The target is a bacterial DUF4177 domain-containing protein.

Target sequence: MGANAMQLLEECIERLRKDRLTEAHLRDLGSVIMTDNAKQQHLLYLQTATTAVTSEVIGMLMVKDGAVSDGPFDYADWPYKTVLDAINEGWRVIRFPVQLPVGHTQDTHITCEFILEKWE

Starting design, a nanobody: QVQLVESGGGSVQAGGSLRLSCAASGSSISIYDMGWYRQAPGKQRELVAAIYTDGSTYYADFVKGRFTISRDNAKNTVYLQMNSLKPEDTAVYYCKARLAYSHRTAGQNDYWGQGTQVTVSS

Computed backbone of the complex, before any changes:
Amino acid sequence: MGANAMQLLEECIERLRKDRLTEAHLRDLGSVIMTDNAKQQHLLYLQTATTAVTSEVIGMLMVKDGAVSDGPFDYADWPYKTVLDAINEGWRVIRFPVQLPVGHTQDTHITCEFILEKWE
Amino acid sequence: QVQLVESGGGSVQAGGSLRLSCAASGSSISIYDMGWYRQAPGKQRELVAAIYTDGSTYYADFVKGRFTISRDNAKNTVYLQMNSLKPEDTAVYYCKARLAYSHRTAGQNDYWGQGTQVTVSS
Repeated sequence: MGANAMQLLEECIERLRKDRLTEAHLRDLGSVIMTDNAKQQHLLYLQTATTAVTSEVIGMLMVKDGAVSDGPFDYADWPYKTVLDAINEGWRVIRFPVQLPVGHTQDTHITCEFILEKWE
Repeated sequence: QVQLVESGGGSVQAGGSLRLSCAASGSSISIYDMGWYRQAPGKQRELVAAIYTDGSTYYADFVKGRFTISRDNAKNTVYLQMNSLKPEDTAVYYCKARLAYSHRTAGQNDYWGQGTQVTVSS
């Protein structure tokens, strides 16, 4: 239950204690609860040179609102310079890259990838 | 790979218009996000406008509604219509293509044209 719904619940409890709780108050609380339950998962894929969260972000893909995006056309406008920046803005890492043996990154141009989520 | 060739640059008086073209070959532009950059002498290259594969667009704040980017996938060409030109728009303009949805490192699938000079006199 989100913070907004908890606040309305506390307000409903206060009104109940004062014998002033109405049907409308409960319907409002129910509406907010339904809105909180409709939060959507957003995904953020960040590619980095190393497995460290402080490594420079060198690639991105975002899944949000039913759409897939590579981010701003100018790389200087990308929202996160490190994975840590994204974490500090409320993204949760759901997959950390594994450490690769020496030589694998040379063969494929594949870099380390973090997958992050945010619910909004 | 895609090769990009810009054209349509030149000299124009302030208040005038130019249309830049970026003709692509070697691959269809339908799978690329396309954009225009500019670089004045002694300044860093800056993004002017972009058009994404889904048709959405981006414009830098200094454009202020004066420029319009468009793409014609059938002609494999991207355009920048530049109206109400100012002396500060004087620069070399570069076309850039970025492969869409590639999960690749920045710059690896970027392709640039050679640039075309735009000169706006007072």

Wherever this document speaks of binding getting stronger or weaker, it reports a computed prediction, and the structures are likewise modelled rather than measured.

The first variant carries three substitutions in the binder: M34I in CDR1, and K96I and Y101K in CDR3, with residues counted straight along each chain. Predicted effect on affinity of M34I, K96I and Y101K together: detrimental. The working design stays as it was. The contacts at the changed positions hardly move. Residue 34 still only brushes the target's Phe73, residue 96 still packs against Phe73, and residue 101 still rests on Val68 while its backbone hydrogen-bonds to Asp70. The visible change is at the binder's Arg98, which gives up hydrogen bonds to the backbone of Gly71 and Pro72 and picks up others, to the backbone of Phe73 and to Tyr75. That exchange does not clearly explain the loss, and the trio does not show which substitution is responsible.

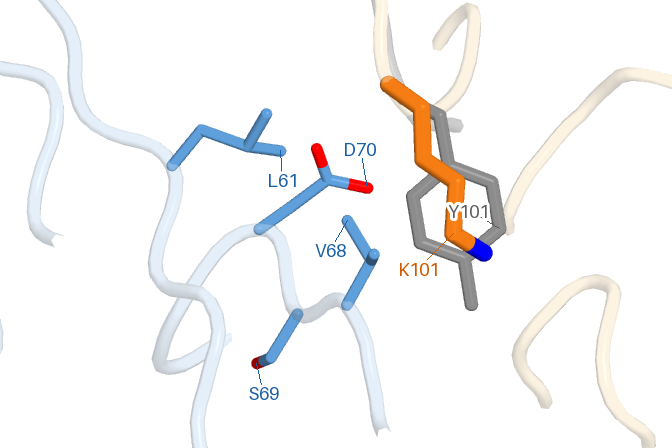
Close-up of Y101K, with the old side chain in gray, the new one in orange and the target's Leu61, Val68, Ser69 and Asp70 in blue. Dashes in these pictures mark polar contacts in a single prediction; the description keeps to bonds found in a majority of the models.

The next variant has M34I alone. The predicted affinity of the M34I variant, set against the working design, comes out even, and the substitution is not carried forward. Met34 touches the target's Phe73 only lightly, and Ile34 does the same. Both side chains are nonpolar and of similar size, which probably explains why so little changes. On its own, then, this substitution does not reproduce the loss seen with the trio.

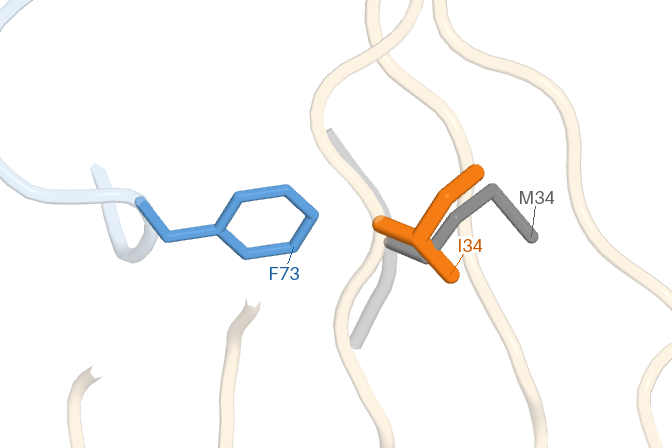
Close-up of M34I beside the target's Phe73.

L99K changes a CDR3 residue at the edge of the interface. Predicted affinity for the target after L99K: unchanged. The working design keeps Leu99. A lysine near the target's Asp70 might look like an easy way to gain a charge attraction, but the model shows only the same glancing contact that leucine had. Opposite charges seem to bring little here unless the side chains actually engage.

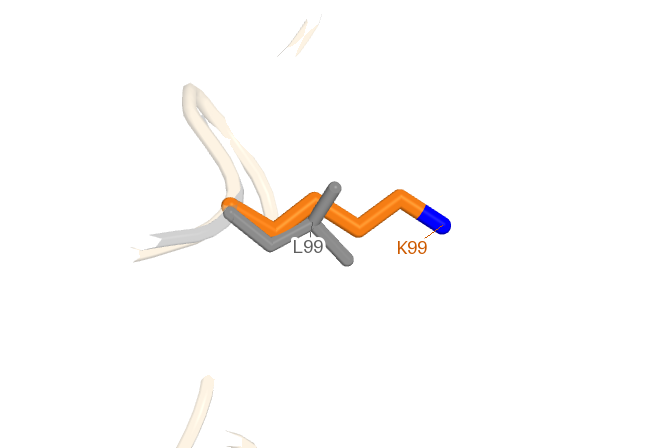
Close-up of L99K, where no target residue lies close enough to be drawn.

G35Q places a long polar side chain in CDR1, where the working design has none. G35Q is predicted to leave the binder's hold on the target far looser than in the working design, so Gly35 stays. Gly35 itself makes only slight contact with the target's Phe73, yet with glutamine the model no longer settles on a trustworthy placement of the binder. The likely reason is size: glycine has no side chain, and the space around it may not admit one this large.

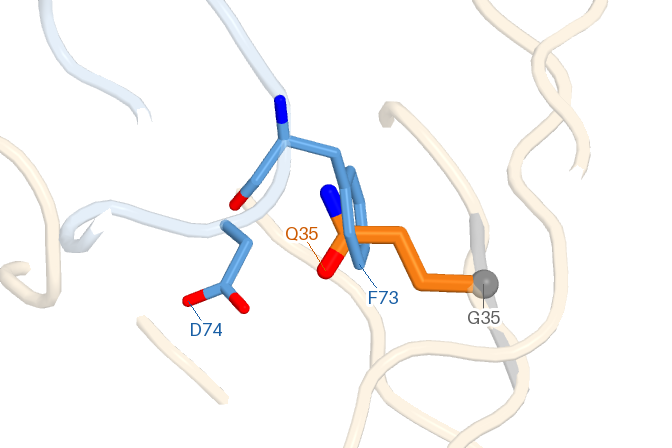
Close-up of G35Q near the target's Phe73 and Asp74.

Y101R returns to CDR3. Effect on affinity, Y101R: none expected. The substitution is not adopted. Tyr101 packs on the target's Val68 and makes a backbone hydrogen bond to Asp70; Arg101 merely grazes Asp70, and the neighboring His103 loses its packing on Leu61. Since these losses cost nothing in the prediction, the contacts of Tyr101 in this particular pose appear to contribute little.

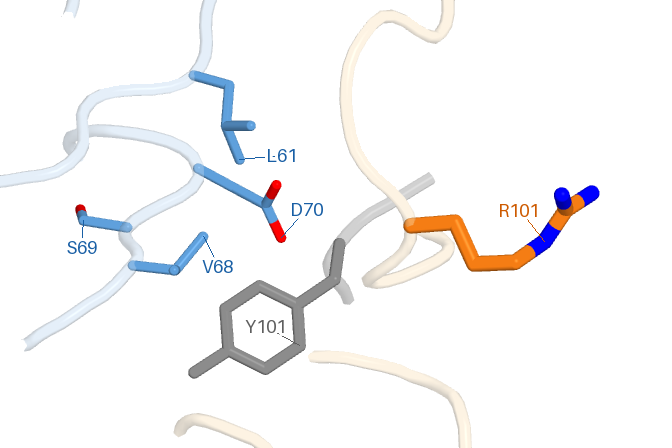
Close-up of Y101R with the target's Leu61, Val68, Ser69 and Asp70.

The following variant combines D33N in CDR1, Y58F in CDR2 and D110L in CDR3. The predicted affinity of the D33N, Y58F, D110L variant comes out ahead, and all three substitutions enter the working design. Asp33 sits close to the target's Asp70, a pairing of like charges; Asn33 hydrogen-bonds to Asp70 instead and still packs on Phe73. Residue 58 has no steady target contact before or after. Leu110 keeps the packing on Tyr75 but loses the hydrogen bond that Asp110 made. The pose also shifts: Tyr52 gains a hydrogen bond to the backbone of Gly71, Arg98 trades the backbone of Gly71 for that of Phe73, and Tyr101 leaves Val68 for Tyr45, while His103 gives up Leu61. Relief of the charge repulsion is a plausible contributor, but the three substitutions were not separated.

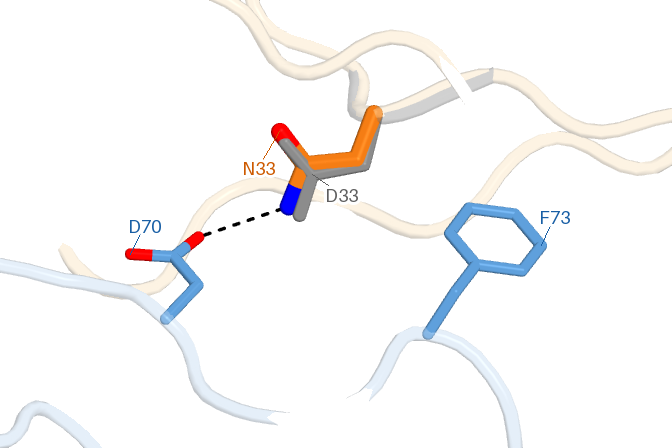
Close-up of D33N with the target's Asp70 and Phe73.

Y101I, R104D and L110M all fall in CDR3. Predicted affinity for the target after Y101I, R104D and L110M: sharply reduced. None is kept. In the shifted pose, Tyr101 packs across the target's Tyr45, Gln47, Gly59, Met60 and Leu61, hydrogen-bonds to Glu113, and makes backbone hydrogen bonds to Gln47 and Asp70. Ile101 retains only Leu61 and the backbone bond to Asp70. Arg104 had hydrogen-bonded to the backbone of Ile58 and packed on Gly59 and Trp78; Asp104 just skims Gln47 and Thr111. Met110 loses Tyr75, and Thr105 and Ala106 lose His109, while Arg98 gains packing on Asp70. So much contact disappears at once that the share of each substitution stays unknown.

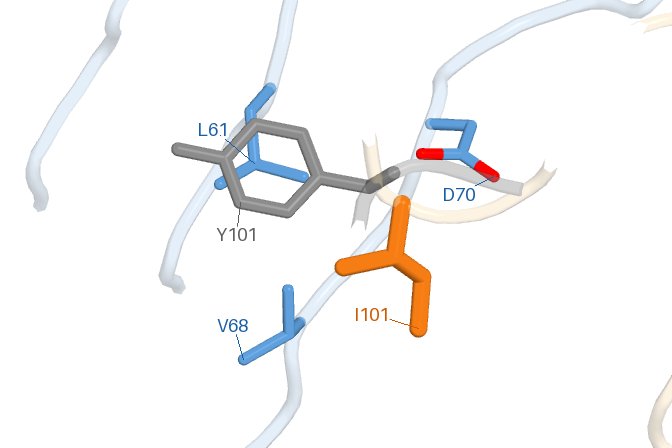
Close-up of Y101I with the target's Leu61, Val68 and Asp70.

Another triple variant joins G35N in CDR1, D54M in CDR2 and R98G in CDR3. Together, G35N, D54M and R98G are predicted to leave the binder's hold far looser than in the working design, which remains unchanged. Arg98 hydrogen-bonds to the backbone of the target's Asp70, Pro72 and Phe73 and packs on Phe73 and Tyr75; glycine has no side chain to do any of this. Gly35 and Asp54 make only light contacts, with Phe73 and Val68. The model finds no dependable placement for the variant. Losing the arginine and adding bulk at position 35 could each contribute, and this variant cannot tell them apart.

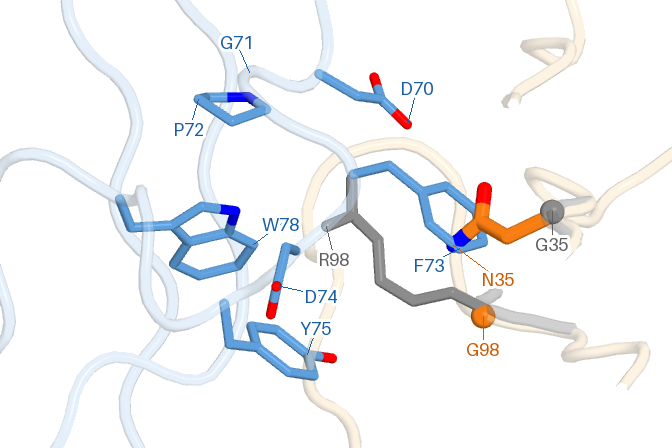
Close-up of R98G and G35N with the target's Asp70, Gly71, Pro72, Phe73, Asp74, Tyr75 and Trp78.

Y101W swaps one aromatic residue for a larger one. Effect on affinity, Y101W: detrimental, by prediction. Tyr101 stays. Trp101 keeps packing on the target's Leu61 and the backbone hydrogen bond to Asp70, but loses Tyr45, Gln47, Gly59, Met60 and the hydrogen bond to Glu113. Thr105 and Ala106 also come away from His109. Aromatic character alone is evidently not enough in this model; the larger ring system probably cannot settle where tyrosine does.

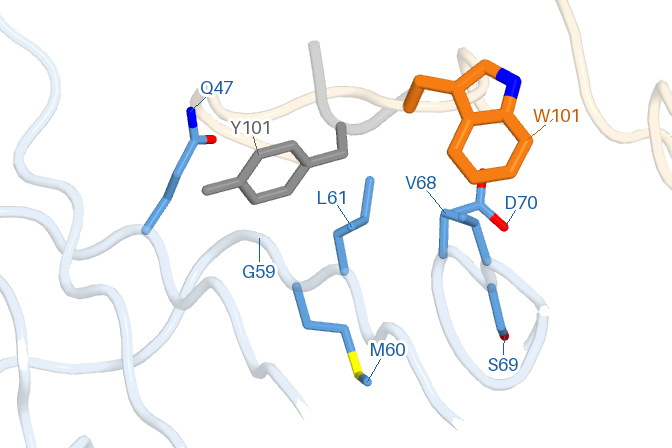
Close-up of Y101W with the target's Gln47, Gly59, Met60, Leu61, Val68, Ser69 and Asp70.

A106P is a small change of side chain farther along CDR3. The predicted affinity of the A106P variant comes out even with that of the working design, and alanine is retained. Ala106 packs on the target's His109, whereas Pro106 only skims it, and Thr105 loses its own packing there. The unchanged prediction suggests that these His109 contacts carry little weight.

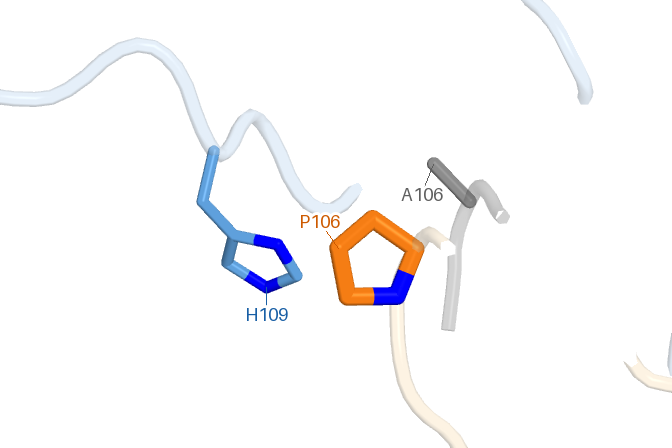
Close-up of A106P beside the target's His109.

G35Y puts a large aromatic side chain at the CDR1 glycine. Predicted affinity for the target after G35Y: strongly reduced. Gly35 is kept. Its light touch on the target's Phe73 gives way to a model with no reliable placement at all. As with glutamine, the added bulk is the likeliest problem, and the aromatic ring does not rescue it.

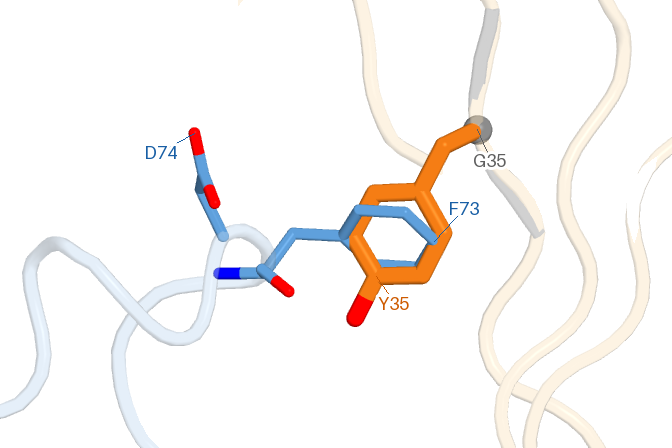
Close-up of G35Y near the target's Phe73 and Asp74.

N33Y tests a larger side chain at the CDR1 position facing Asp70. N33Y is predicted to leave the hold of the binder far looser than in the working design, so Asn33 remains. Tyr33 still hydrogen-bonds to the target's Asp70 and packs on Phe73, and even adds packing on Asp70. Elsewhere, Tyr101 loses its backbone hydrogen bond to Asp70, Arg104 moves its packing from Gly59 to Gln47, and Ala106 leaves His109. The extra bulk may disturb the surrounding fit, though the contacts only partly account for so large a drop.

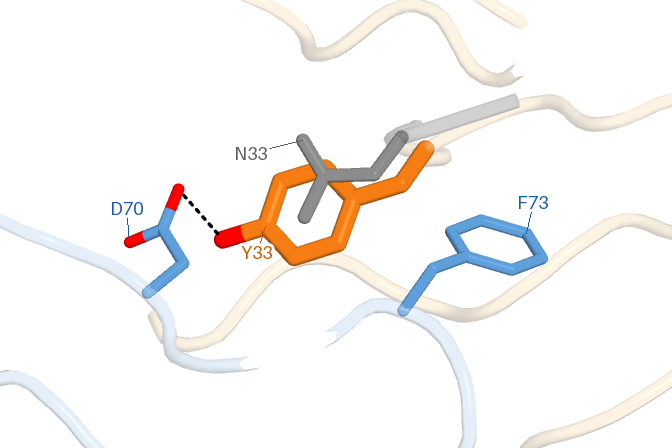
Close-up of N33Y with the target's Asp70 and Phe73.

D54S in CDR2 is combined with K96Q and Y101F in CDR3. Effect on affinity, D54S with K96Q and Y101F: detrimental, according to the prediction. None is carried forward. Ser54 loses a slight contact with the target's Val68, and Gln96 only brushes Phe73, where Lys96 packs. Phe101 preserves all of tyrosine's packing and the backbone hydrogen bond to Gln47, but not the backbone bond to Asp70 or the hydrogen bond to Glu113. Phenylalanine lacks the hydroxyl group, which fits the loss at Glu113; how much of the outcome belongs to it is unresolved.

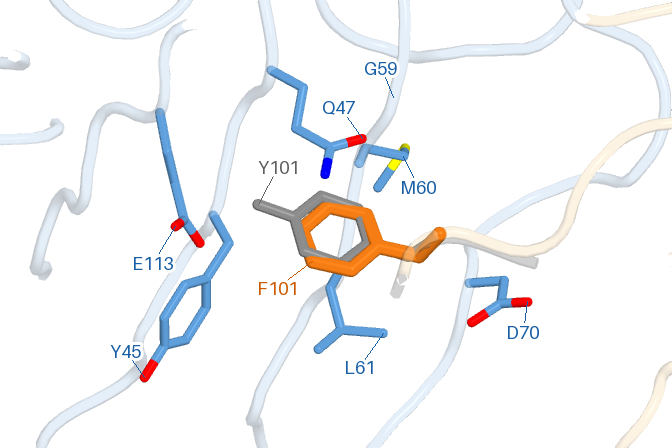
Close-up of Y101F with the target's Tyr45, Gln47, Gly59, Met60, Leu61, Asp70 and Glu113.

Y101I now appears by itself. The predicted affinity of the Y101I variant, set against the working design, comes out far behind, and tyrosine stays. The model gives no dependable placement, so the broad packing of Tyr101 and its hydrogen bond to Glu113 have no clear replacement. Isoleucine is smaller and has neither ring nor hydroxyl, a likely reason for the drop. This substitution alone is enough to produce a large predicted loss.

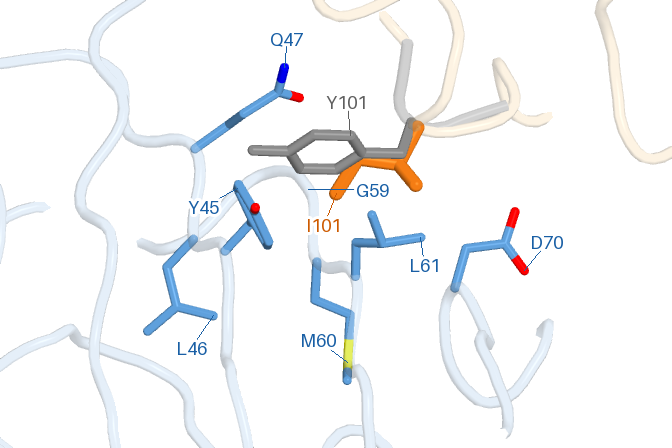
Close-up of Y101I with the target's Tyr45, Leu46, Gln47, Gly59, Met60, Leu61 and Asp70.

A100S adds one hydroxyl group next to Tyr101. Predicted affinity for the target after A100S: improved. Ser100 joins the working design. Both alanine and serine touch the target's Asp70 only lightly, and Thr105 and Ala106 lose their packing on His109. A polar side chain may suit the neighborhood of Asp70 better, but no new hydrogen bond appears, and the contacts do not explain the gain.

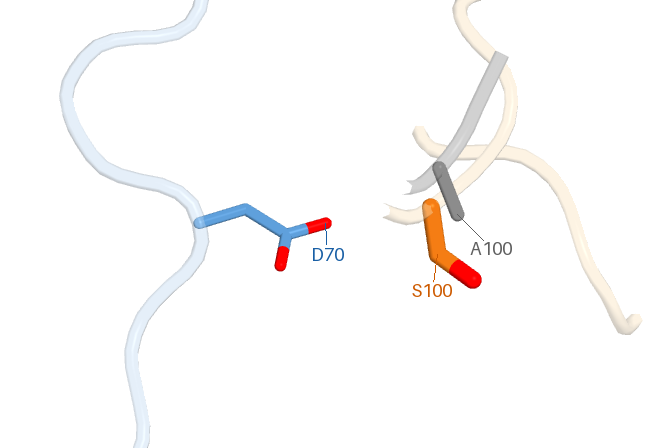
Close-up of A100S beside the target's Asp70.

T105W exchanges a small polar CDR3 side chain for a large aromatic one. T105W is predicted to leave the binder's hold on the target tighter than in the working design, and Trp105 is carried forward. The tryptophan itself does little: Thr105 grazes Gln47 and Thr108, and Trp105 grazes Thr111. The clearer change is at the binder's Asn109, which gains hydrogen bonds to Gln47 and to the backbone of Ile58. The benefit may therefore be indirect, through a rearranged loop.

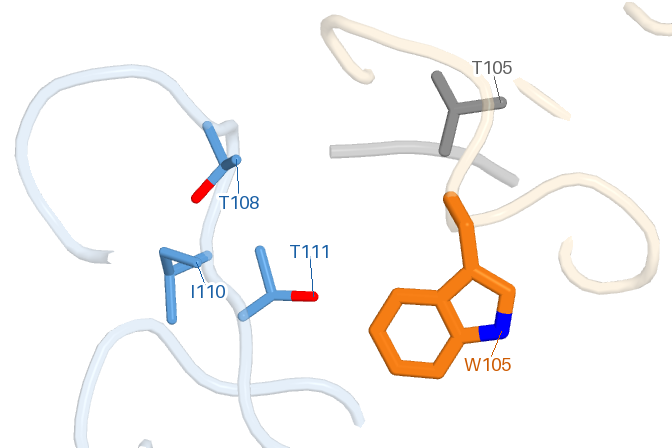
Close-up of T105W with the target's Thr108, Ile110 and Thr111.

This last variant is the best design overall, predicted to bind far better than the start. It carries D33N, Y58F, A100S, T105W and D110L.

Final design: QVQLVESGGGSVQAGGSLRLSCAASGSSISIYNMGWYRQAPGKQRELVAAIYTDGSTFYADFVKGRFTISRDNAKNTVYLQMNSLKPEDTAVYYCKARLSYSHRWAGQNLYWGQGTQVTVSS

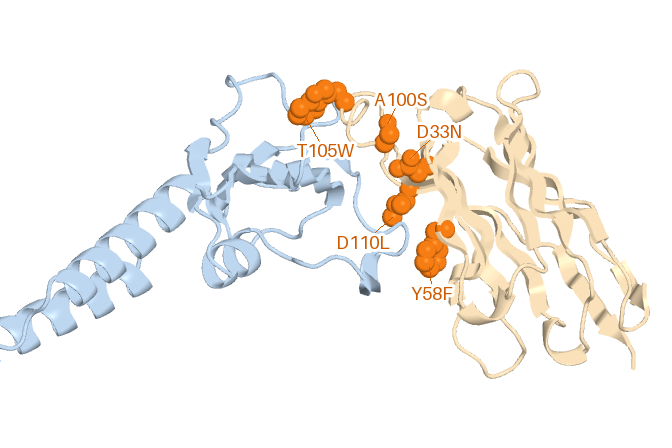
The whole final complex, with the target in pale blue, the binder in pale orange and the side chains that differ from the start as orange spheres.

The predictions favor a binder that surrounds the target's Phe73 and fills the nearby strand surface with a tyrosine. In the final model, Asn33, Tyr37, Leu47, Ala50, Tyr52, Lys96 and Arg98 all pack on Phe73. Arg98 also hydrogen-bonds to the backbone of Asp70, Pro72 and Phe73, a good use for a long polar side chain, although its removal was tried only alongside other changes.

Position 101 wants tyrosine once the binder sits in the shifted pose: large enough to cover Tyr45 through Leu61, with a hydroxyl group available near Glu113. Tryptophan and isoleucine both fall behind there, and phenylalanine does so in company. Arginine was tolerated only in the earlier pose, where tyrosine had fewer contacts. Position 33 favors a modest, neutral polar side chain beside Asp70. Tyrosine is strongly disfavored, and aspartate brings like charges together, though its replacement was never tested alone.

Position 35 should remain glycine, since glutamine and tyrosine each cost heavily. Near Glu113, a positive residue at 104 makes sense: Arg104 forms a salt bridge there in the final model, while aspartate appeared only in a losing combination. Positions 34, 99 and 106 look forgiving for the single changes tried, and packing on His109 seems dispensable. The gains from Ser100 and Trp105 are worth keeping, but their causes are less certain than their predicted benefit.